# Substitutions in a minibinder against a Ligilactobacillus phosphatase

The target, a Ser/Thr phosphatase family protein from Ligilactobacillus, or possibly one domain of it: MYRKIALISDIHGNMTAFQAVCDDLKKQKINEVWFLGDMFSPGPGALEQWKLFKSLEPSVCVRGNWDDLLVNGYKGRLSLEKPSRVFFSRLAEFIGMQLGSAIIDEIEHWPLHQLIDVNNLRFSCAHNLPFHNFGQKLYPTSSQTTFDEVLKDTKADVALYAHVHHPLMRYTTSEQLVINPGSVGEPFCDWPELHDDLRAEYCILECDEQGMPQVSFRKVSYDRQQEIKRAEKAGLPYLDLYSDQLYLGIVHTHDHDLLEKINEERGYLKDVLKYIEKLK

The starting binder, 90 residues long: MLREEVEERLESLGLIASLVEEENGRKRFELRGVGKIPTEDELEELIRLLLKEAKRFEFTEEEVAALYSNYNRVIQAMAEEANDDYFDLY

Predicted complex (target, then binder):
Amino acid sequence: MYRKIALISDIHGNMTAFQAVCDDLKKQKINEVWFLGDMFSPGPGALEQWKLFKSLEPSVCVRGNWDDLLVNGYKGRLSLEKPSRVFFSRLAEFIGMQLGSAIIDEIEHWPLHQLIDVNNLRFSCAHNLPFHNFGQKLYPTSSQTTFDEVLKDTKADVALYAHVHHPLMRYTTSEQLVINPGSVGEPFCDWPELHDDLRAEYCILECDEQGMPQVSFRKVSYDRQQEIKRAEKAGLPYLDLYSDQLYLGIVHTHDHDLLEKINEERGYLKDVLKYIEKLK
Amino acid sequence: MLREEVEERLESLGLIASLVEEENGRKRFELRGVGKIPTEDELEELIRLLLKEAKRFEFTEEEVAALYSNYNRVIQAMAEEANDDYFDLY
Repeated sequence: MYRKIALISDIHGNMTAFQAVCDDLKKQKINEVWFLGDMFSPGPGALEQWKLFKSLEPSVCVRGNWDDLLVNGYKGRLSLEKPSRVFFSRLAEFIGMQLGSAIIDEIEHWPLHQLIDVNNLRFSCAHNLPFHNFGQKLYPTSSQTTFDEVLKDTKADVALYAHVHHPLMRYTTSEQLVINPGSVGEPFCDWPELHDDLRAEYCILECDEQGMPQVSFRKVSYDRQQEIKRAEKAGLPYLDLYSDQLYLGIVHTHDHDLLEKINEERGYLKDVLKYIEKLK
Repeated sequence: MLREEVEERLESLGLIASLVEEENGRKRFELRGVGKIPTEDELEELIRLLLKEAKRFEFTEEEVAALYSNYNRVIQAMAEEANDDYFDLY
């Protein structure tokens, strides 16, 4: 049976990019959606984004590492000793309070790994590795040996992953196919001449009964000014850092000196401490 | 009960594991960190040891999926308790 599947991932709260992808899905006449994790944050997308997502009726949802940060931040489980944890917790409070506990609990129960058969092929769906939704082993420039080792316990013909925010299509030494659709909301590219290509990414899998899927990598333009206006209207914490991501591809989650200053001067540390106290 | 050499290797890599069989016959591993934060390569060895033991105890696919989720949660908790940069993200 022919099936046409949109593989989407790493929306990271970029509602405008996600809407543009959904419009492209209609243009491409795609009715089946698989989601590989990282729904929210650092962008402002919250309940409206969730409702749009649910309207696609995704048949695969796996849990990414930012989904765990959202759940754990909302539930007050993150240490606050590092400035980045205050950052994650403040965003989890902001997004989680809009979503509510029922949605957070649904996300917490997404599996880490899902196997699904399409005709005669078995697909492995994970945010990163089947057993870890974090780590750097599957970065696109990693060695062939790395990809062979991390996939050898996955009994699948096709391995689908995400996390590193970069489209990828390659083979293992045993000729398993490995596909990453890239990021809807937060594409990465280190090649200097293409660093500014921040269009929304997803891919299309066309599966028949004869062989490996046909894979089409999509890049979808969206209005970054509209997204910033959306973030401003929502009162997004760390708005200027999000703007750097949207326009420059710069991510500040590891700049602990900058985050410590922002957390103190803007009262985000105080906000998180107050929020956690209310959970007791 | 896990084999002694597997238990010793898991503990040297940062985990204590024991088999729990519930009243309905479902099987799981009870996992606890021991303070060591494994490297990425050690994490891969940890999960492979657990999968090999799961195969010996004839875990179903559902029980293996639960193992993955539980393992990931325990490792995340260990890293968070140690205040390690382990889960710093893009």

The site lay mostly on target loops. The binder's second and third helices met the stretch from Pro130 to Lys137, with charged target residues such as Arg85 and Asp153 also within reach. Its C-terminal loop ran past the target's Lys82, His163 and His254.

No experiment stands behind these structures or outcomes; all are predictions. Each step was compared with the reference, the best design up to that point.

## 1. Binder Tyr71 and Tyr86

Serine in place of Tyr71 and methionine in place of Tyr86 appeared to leave predicted affinity lower. Tyr71 had grazed the target's Phe131, and Tyr86 had rested on its Phe134. The variant could not be placed reliably, so lost aromatic packing was only a possible cause. Neither substitution was kept.

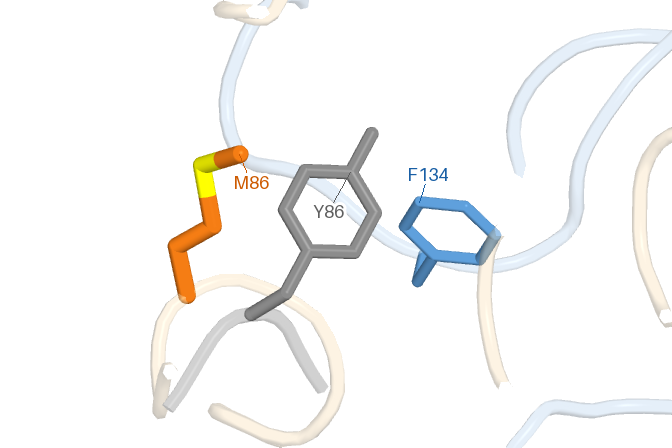
Methionine in place of Tyr86 near target Phe134, with the old side chain gray, the new one orange and target residues blue. In every panel, a dashed line is a polar contact in that particular model; the text goes by what most predictions agree on, which may be fewer bonds.

## 2. Binder Glu44, Glu80 and Asn83

Leucine in place of Glu44, tyrosine in place of Glu80 and glutamine in place of Asn83 were evaluated together. This binder was predicted to bind far more weakly. The glutamates had formed salt bridges with the target's Lys137 and Arg85, respectively, and Asn83 had hydrogen-bonded to its Glu81. Removing the charges may have mattered, but no dependable pose emerged. The reference stood.

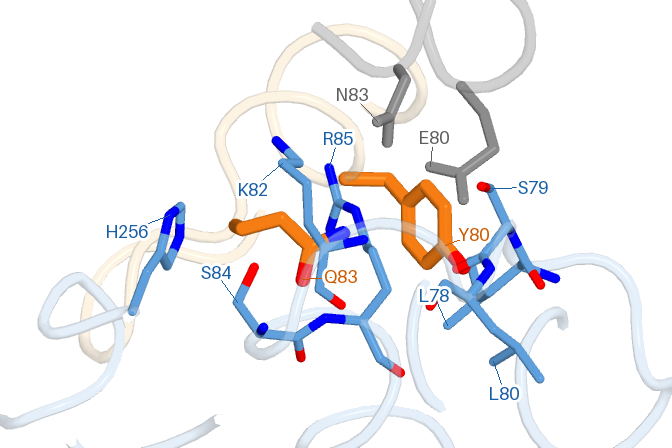
Tyrosine in place of Glu80 and glutamine in place of Asn83, laid onto the earlier pose near target Leu78, Lys82 and Arg85.

## 3. Binder Leu89

Aspartate in place of Leu89 made the binder a worse partner in the predictions, and was dropped. Leucine had only brushed the target's Asn65 and His254. The variant's pose was uncertain, and the contacts did not explain the decline.

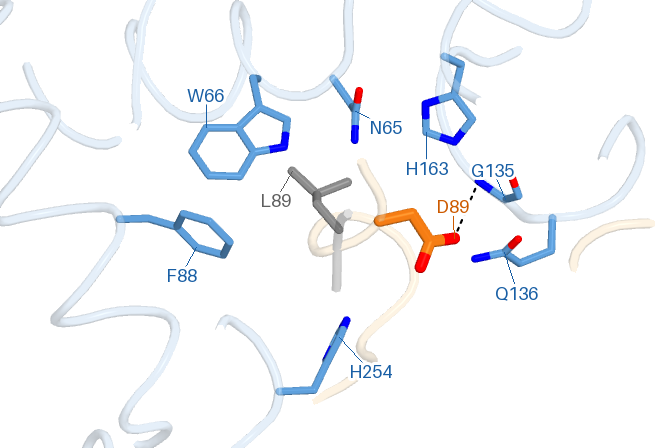
Aspartate in place of Leu89, near target Asn65, His163 and His254.

## 4. Binder Leu43, Tyr68 and Asp88

Alanine in place of Leu43, tryptophan in place of Tyr68 and asparagine in place of Asp88 seemed to hurt predicted binding badly. Leu43 had lain against the target's Phe134, Tyr68 against its His113, Pro130 and Phe131, and Asp88 had paired with its Lys82. A cavity at 43 or crowding at 68 was plausible, but no trustworthy structure showed either. All were discarded.

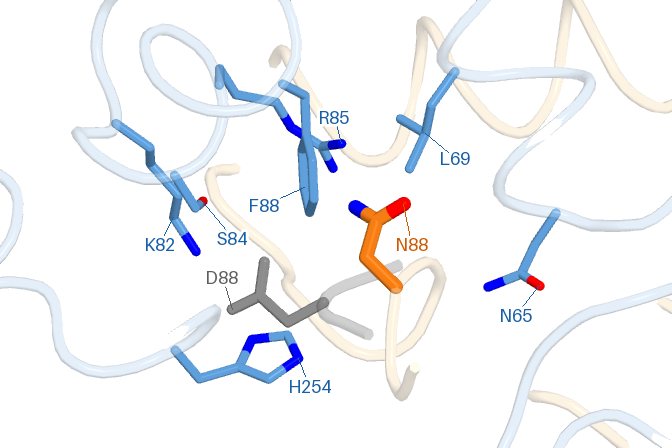
Asparagine in place of Asp88, near target Lys82, Arg85 and His254.

## 5. Binder Glu40 and Asp88

Introducing aspartate in place of Glu40 and tyrosine in place of Asp88 gave a large decline in predicted binding. Glu40 had hydrogen-bonded to the target's Gln136 backbone, which a shorter acid might not reach. Tyrosine could not reproduce Asp88's salt bridge and added bulk. With the pose unresolved, neither could be singled out, and the reference remained.

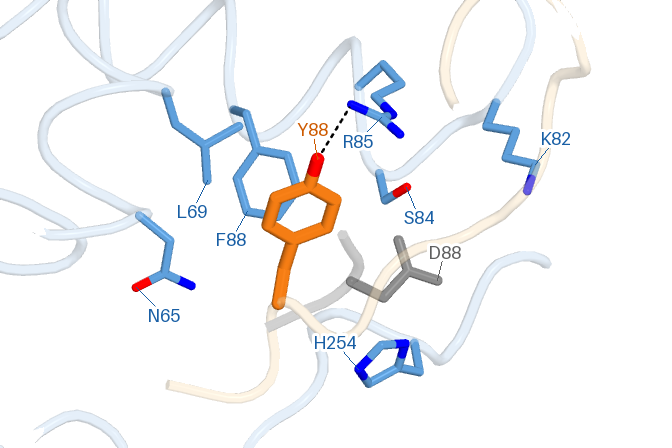
Tyrosine in place of Asp88, near target Lys82, Phe88 and His254.

## 6. Binder Tyr71 and Tyr86

Phenylalanine in place of Tyr71 and isoleucine in place of Tyr86 appeared to leave predicted affinity higher. Phe71 packed against the target's Phe131, which tyrosine had only grazed, whereas Ile86 lost steady contact with target Phe134. Binder Glu40 also reached target Gly135. Closer ring packing may have helped, though it was not tested alone. Both substitutions were carried forward.

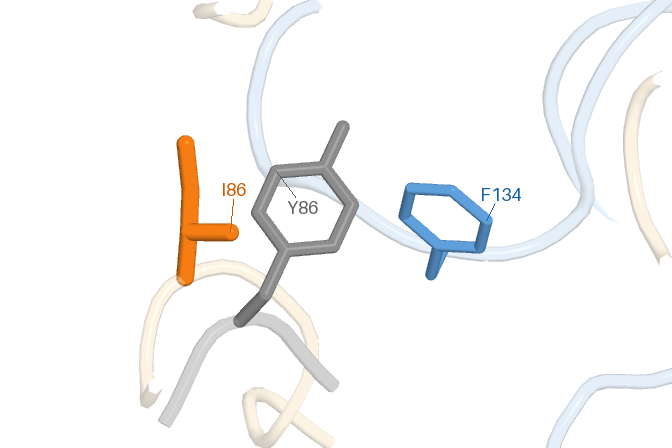
Isoleucine in place of Tyr86, with target Phe134.

## 7. Binder Asn83 and Leu89

Glycine in place of Asn83 and valine in place of Leu89 were evaluated next. This binder was predicted to bind more strongly and became the reference. Position 83 traded side-chain contacts with the target's Glu81 and Lys82 for a backbone hydrogen bond to Lys82, while binder Asp84 and Asp88 lost their bonds to that lysine. Leu89 had by now engaged target Asn65 and Gln136; valine made only glancing contact. The contacts did not explain the gain, though glycine's flexibility may have relaxed the loop.

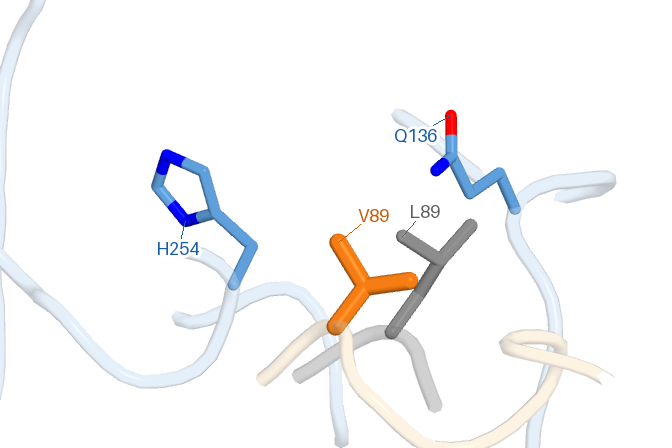
Valine in place of Leu89, with target Gln136 and His254.

## 8. Binder Val89

Aspartate in place of Val89 made the binder a better partner in the predictions, and was kept. Where valine had skimmed the target's Asn65 and His163, aspartate hydrogen-bonded to both and to the Gly135 backbone. Binder Asp85 also gained bonds to target Ser84 and His256. Since aspartate had fared worse in step 3, its fit to this polar pocket probably depended on the intervening substitutions.

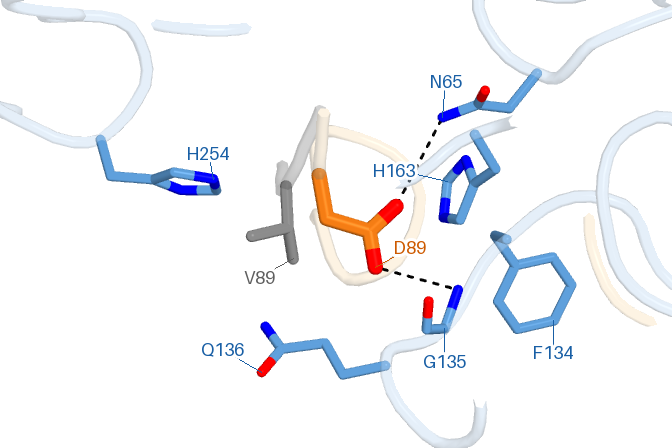
Aspartate in place of Val89, near target Asn65, Gly135 and His163.

## 9. Binder Ala65

Asparagine in place of Ala65 seemed neutral for predicted binding. It turned a faint contact with the target's His113 into a hydrogen bond, which perhaps only repaid the cost of displacing water. Alanine stayed.

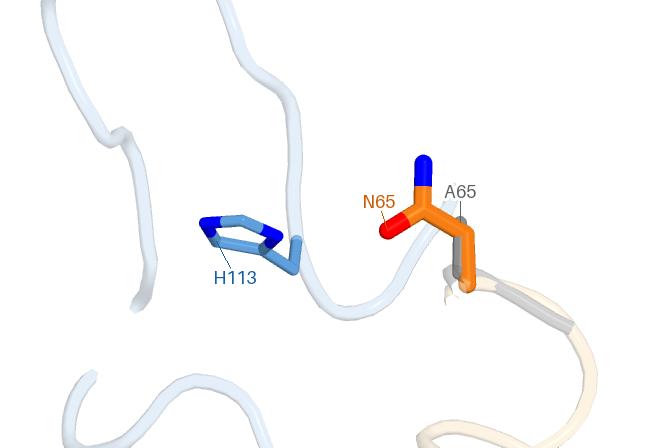
Asparagine in place of Ala65, with target His113.

## 10. Binder Phe87

Introducing tyrosine in place of Phe87 improved predicted binding. The residue kept its backbone bond to the target's Asn65 and its packing on Phe134, and added contact with target Leu69 and a hydrogen bond to target Asn72. A ring with a polar tip apparently suited this mixed surface, and it joined the reference.

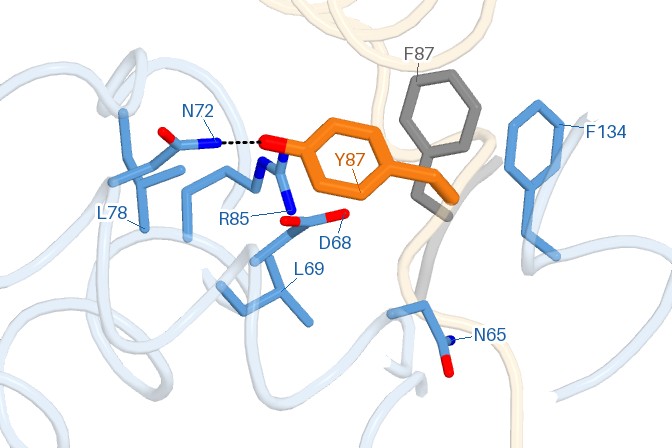
Tyrosine in place of Phe87, near target Leu69, Asn72 and Phe134.

## 11. Binder Leu43, Glu44 and Asp88

Methionine in place of Leu43, threonine in place of Glu44 and isoleucine in place of Asp88 appeared to leave predicted affinity higher. Met43 covered the target's His132 and Phe134 as leucine had, while Thr44 gave up the salt bridge to target Lys137.

Asp88 had by then paired with target Arg85. Isoleucine instead packed among the target's Leu69, Arg85, Phe88 and His254, and binder Asp85 took over the salt bridge. This exchange may have outweighed the losses, which included binder Tyr87's bond to target Asn72. All three substitutions were retained, their individual effects unknown.

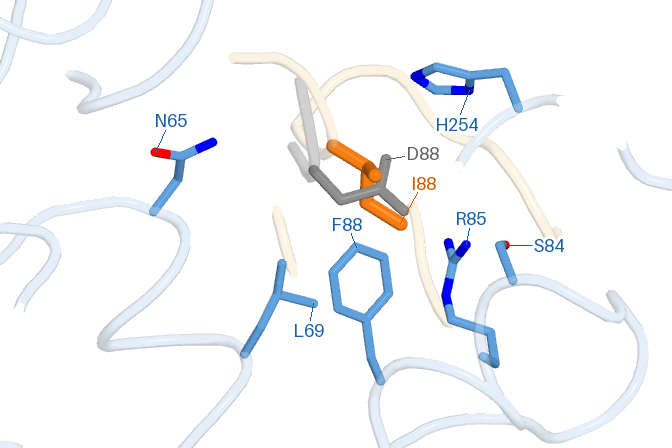
Isoleucine in place of Asp88, among target Leu69, Arg85, Phe88 and His254.

## 12. Binder Arg48

Leucine in place of Arg48 was evaluated alone. This binder was predicted to bind more weakly. Arginine had formed salt bridges with the target's Glu149 and Asp153; leucine merely leaned on Lys152 and Asp153. The acidic patch likely needed the positive charge, and arginine stayed.

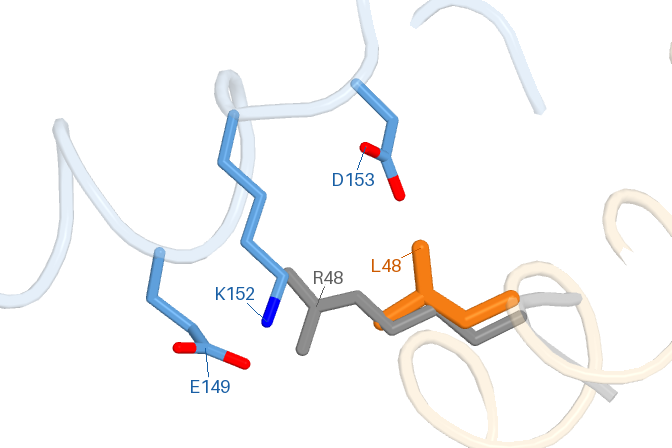
Leucine in place of Arg48, with target Glu149, Lys152 and Asp153.

## 13. Binder Leu51

Phenylalanine in place of Leu51 made the binder a worse partner in the predictions. The ring pressed on the target's Asp153, which leucine had scarcely reached. Binder Tyr68 lost target His113, and binder Asp89 and Tyr90 lost hydrogen bonds to target Gln136, suggesting that the bulk shifted the binder. Leucine was kept.

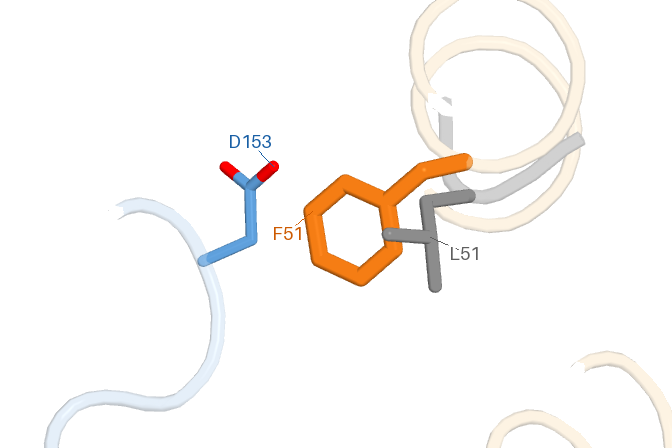
Phenylalanine in place of Leu51, with target Asp153.

## 14. Binder Met43, Asn72 and Asp85

Leucine in place of Met43, tryptophan in place of Asn72 and asparagine in place of Asp85 seemed to hurt predicted binding severely. Asn72 had hydrogen-bonded to the target's Asp68 and Asn133 backbone, and Asp85 had paired with its Lys82 and Arg85. No reliable pose was found. Because earlier references had tolerated Leu43, bulk at 72 or lost charge at 85 seemed likelier causes. None was adopted.

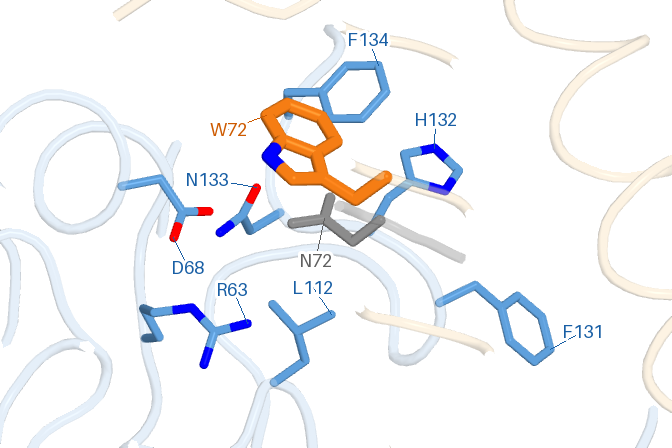
Tryptophan in place of Asn72, near target Asp68, His132 and Asn133.

## What the predictions favored

The best design came from step 11, with a confidently modelled interface and far better predicted binding than the start: MLREEVEERLESLGLIASLVEEENGRKRFELRGVGKIPTEDEMTELIRLLLKEAKRFEFTEEEVAALYSNFNRVIQAMAEEAGDDIYIDY

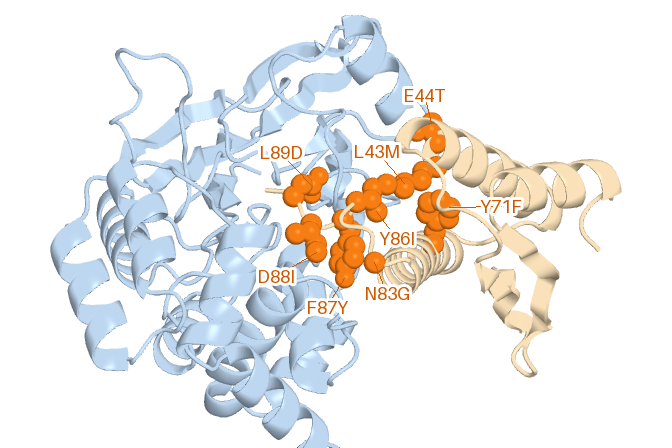
The final complex, with the target pale blue, the binder pale orange and side chains that differ from the start as orange spheres.

The predictions favored nonpolar or aromatic cover for the target's Phe131, from binder Ile47, Tyr68 and Phe71, and for its Phe134, from binder Met43, Ile75, Ile86 and Tyr87. Charged patches were met by opposite charges: binder Arg48 at target Glu149 and Asp153, and binder Glu80 and Asp85 at target Arg85. Binder Glu40, Asn72 and Gln76 supplied hydrogen bonds.

In the binder's tail, the favored combination was glycine at 83, tyrosine at 87, a branched nonpolar residue at 88 and, in that setting, aspartate at 89. Its Tyr90, never varied, lay against target His163 and Phe188.

The predictions argued against leucine at binder position 48 and phenylalanine at 51. Tryptophan at 68 or 72 and loss of the acids at 80 or 85 also warranted caution, although these were tried only alongside other substitutions.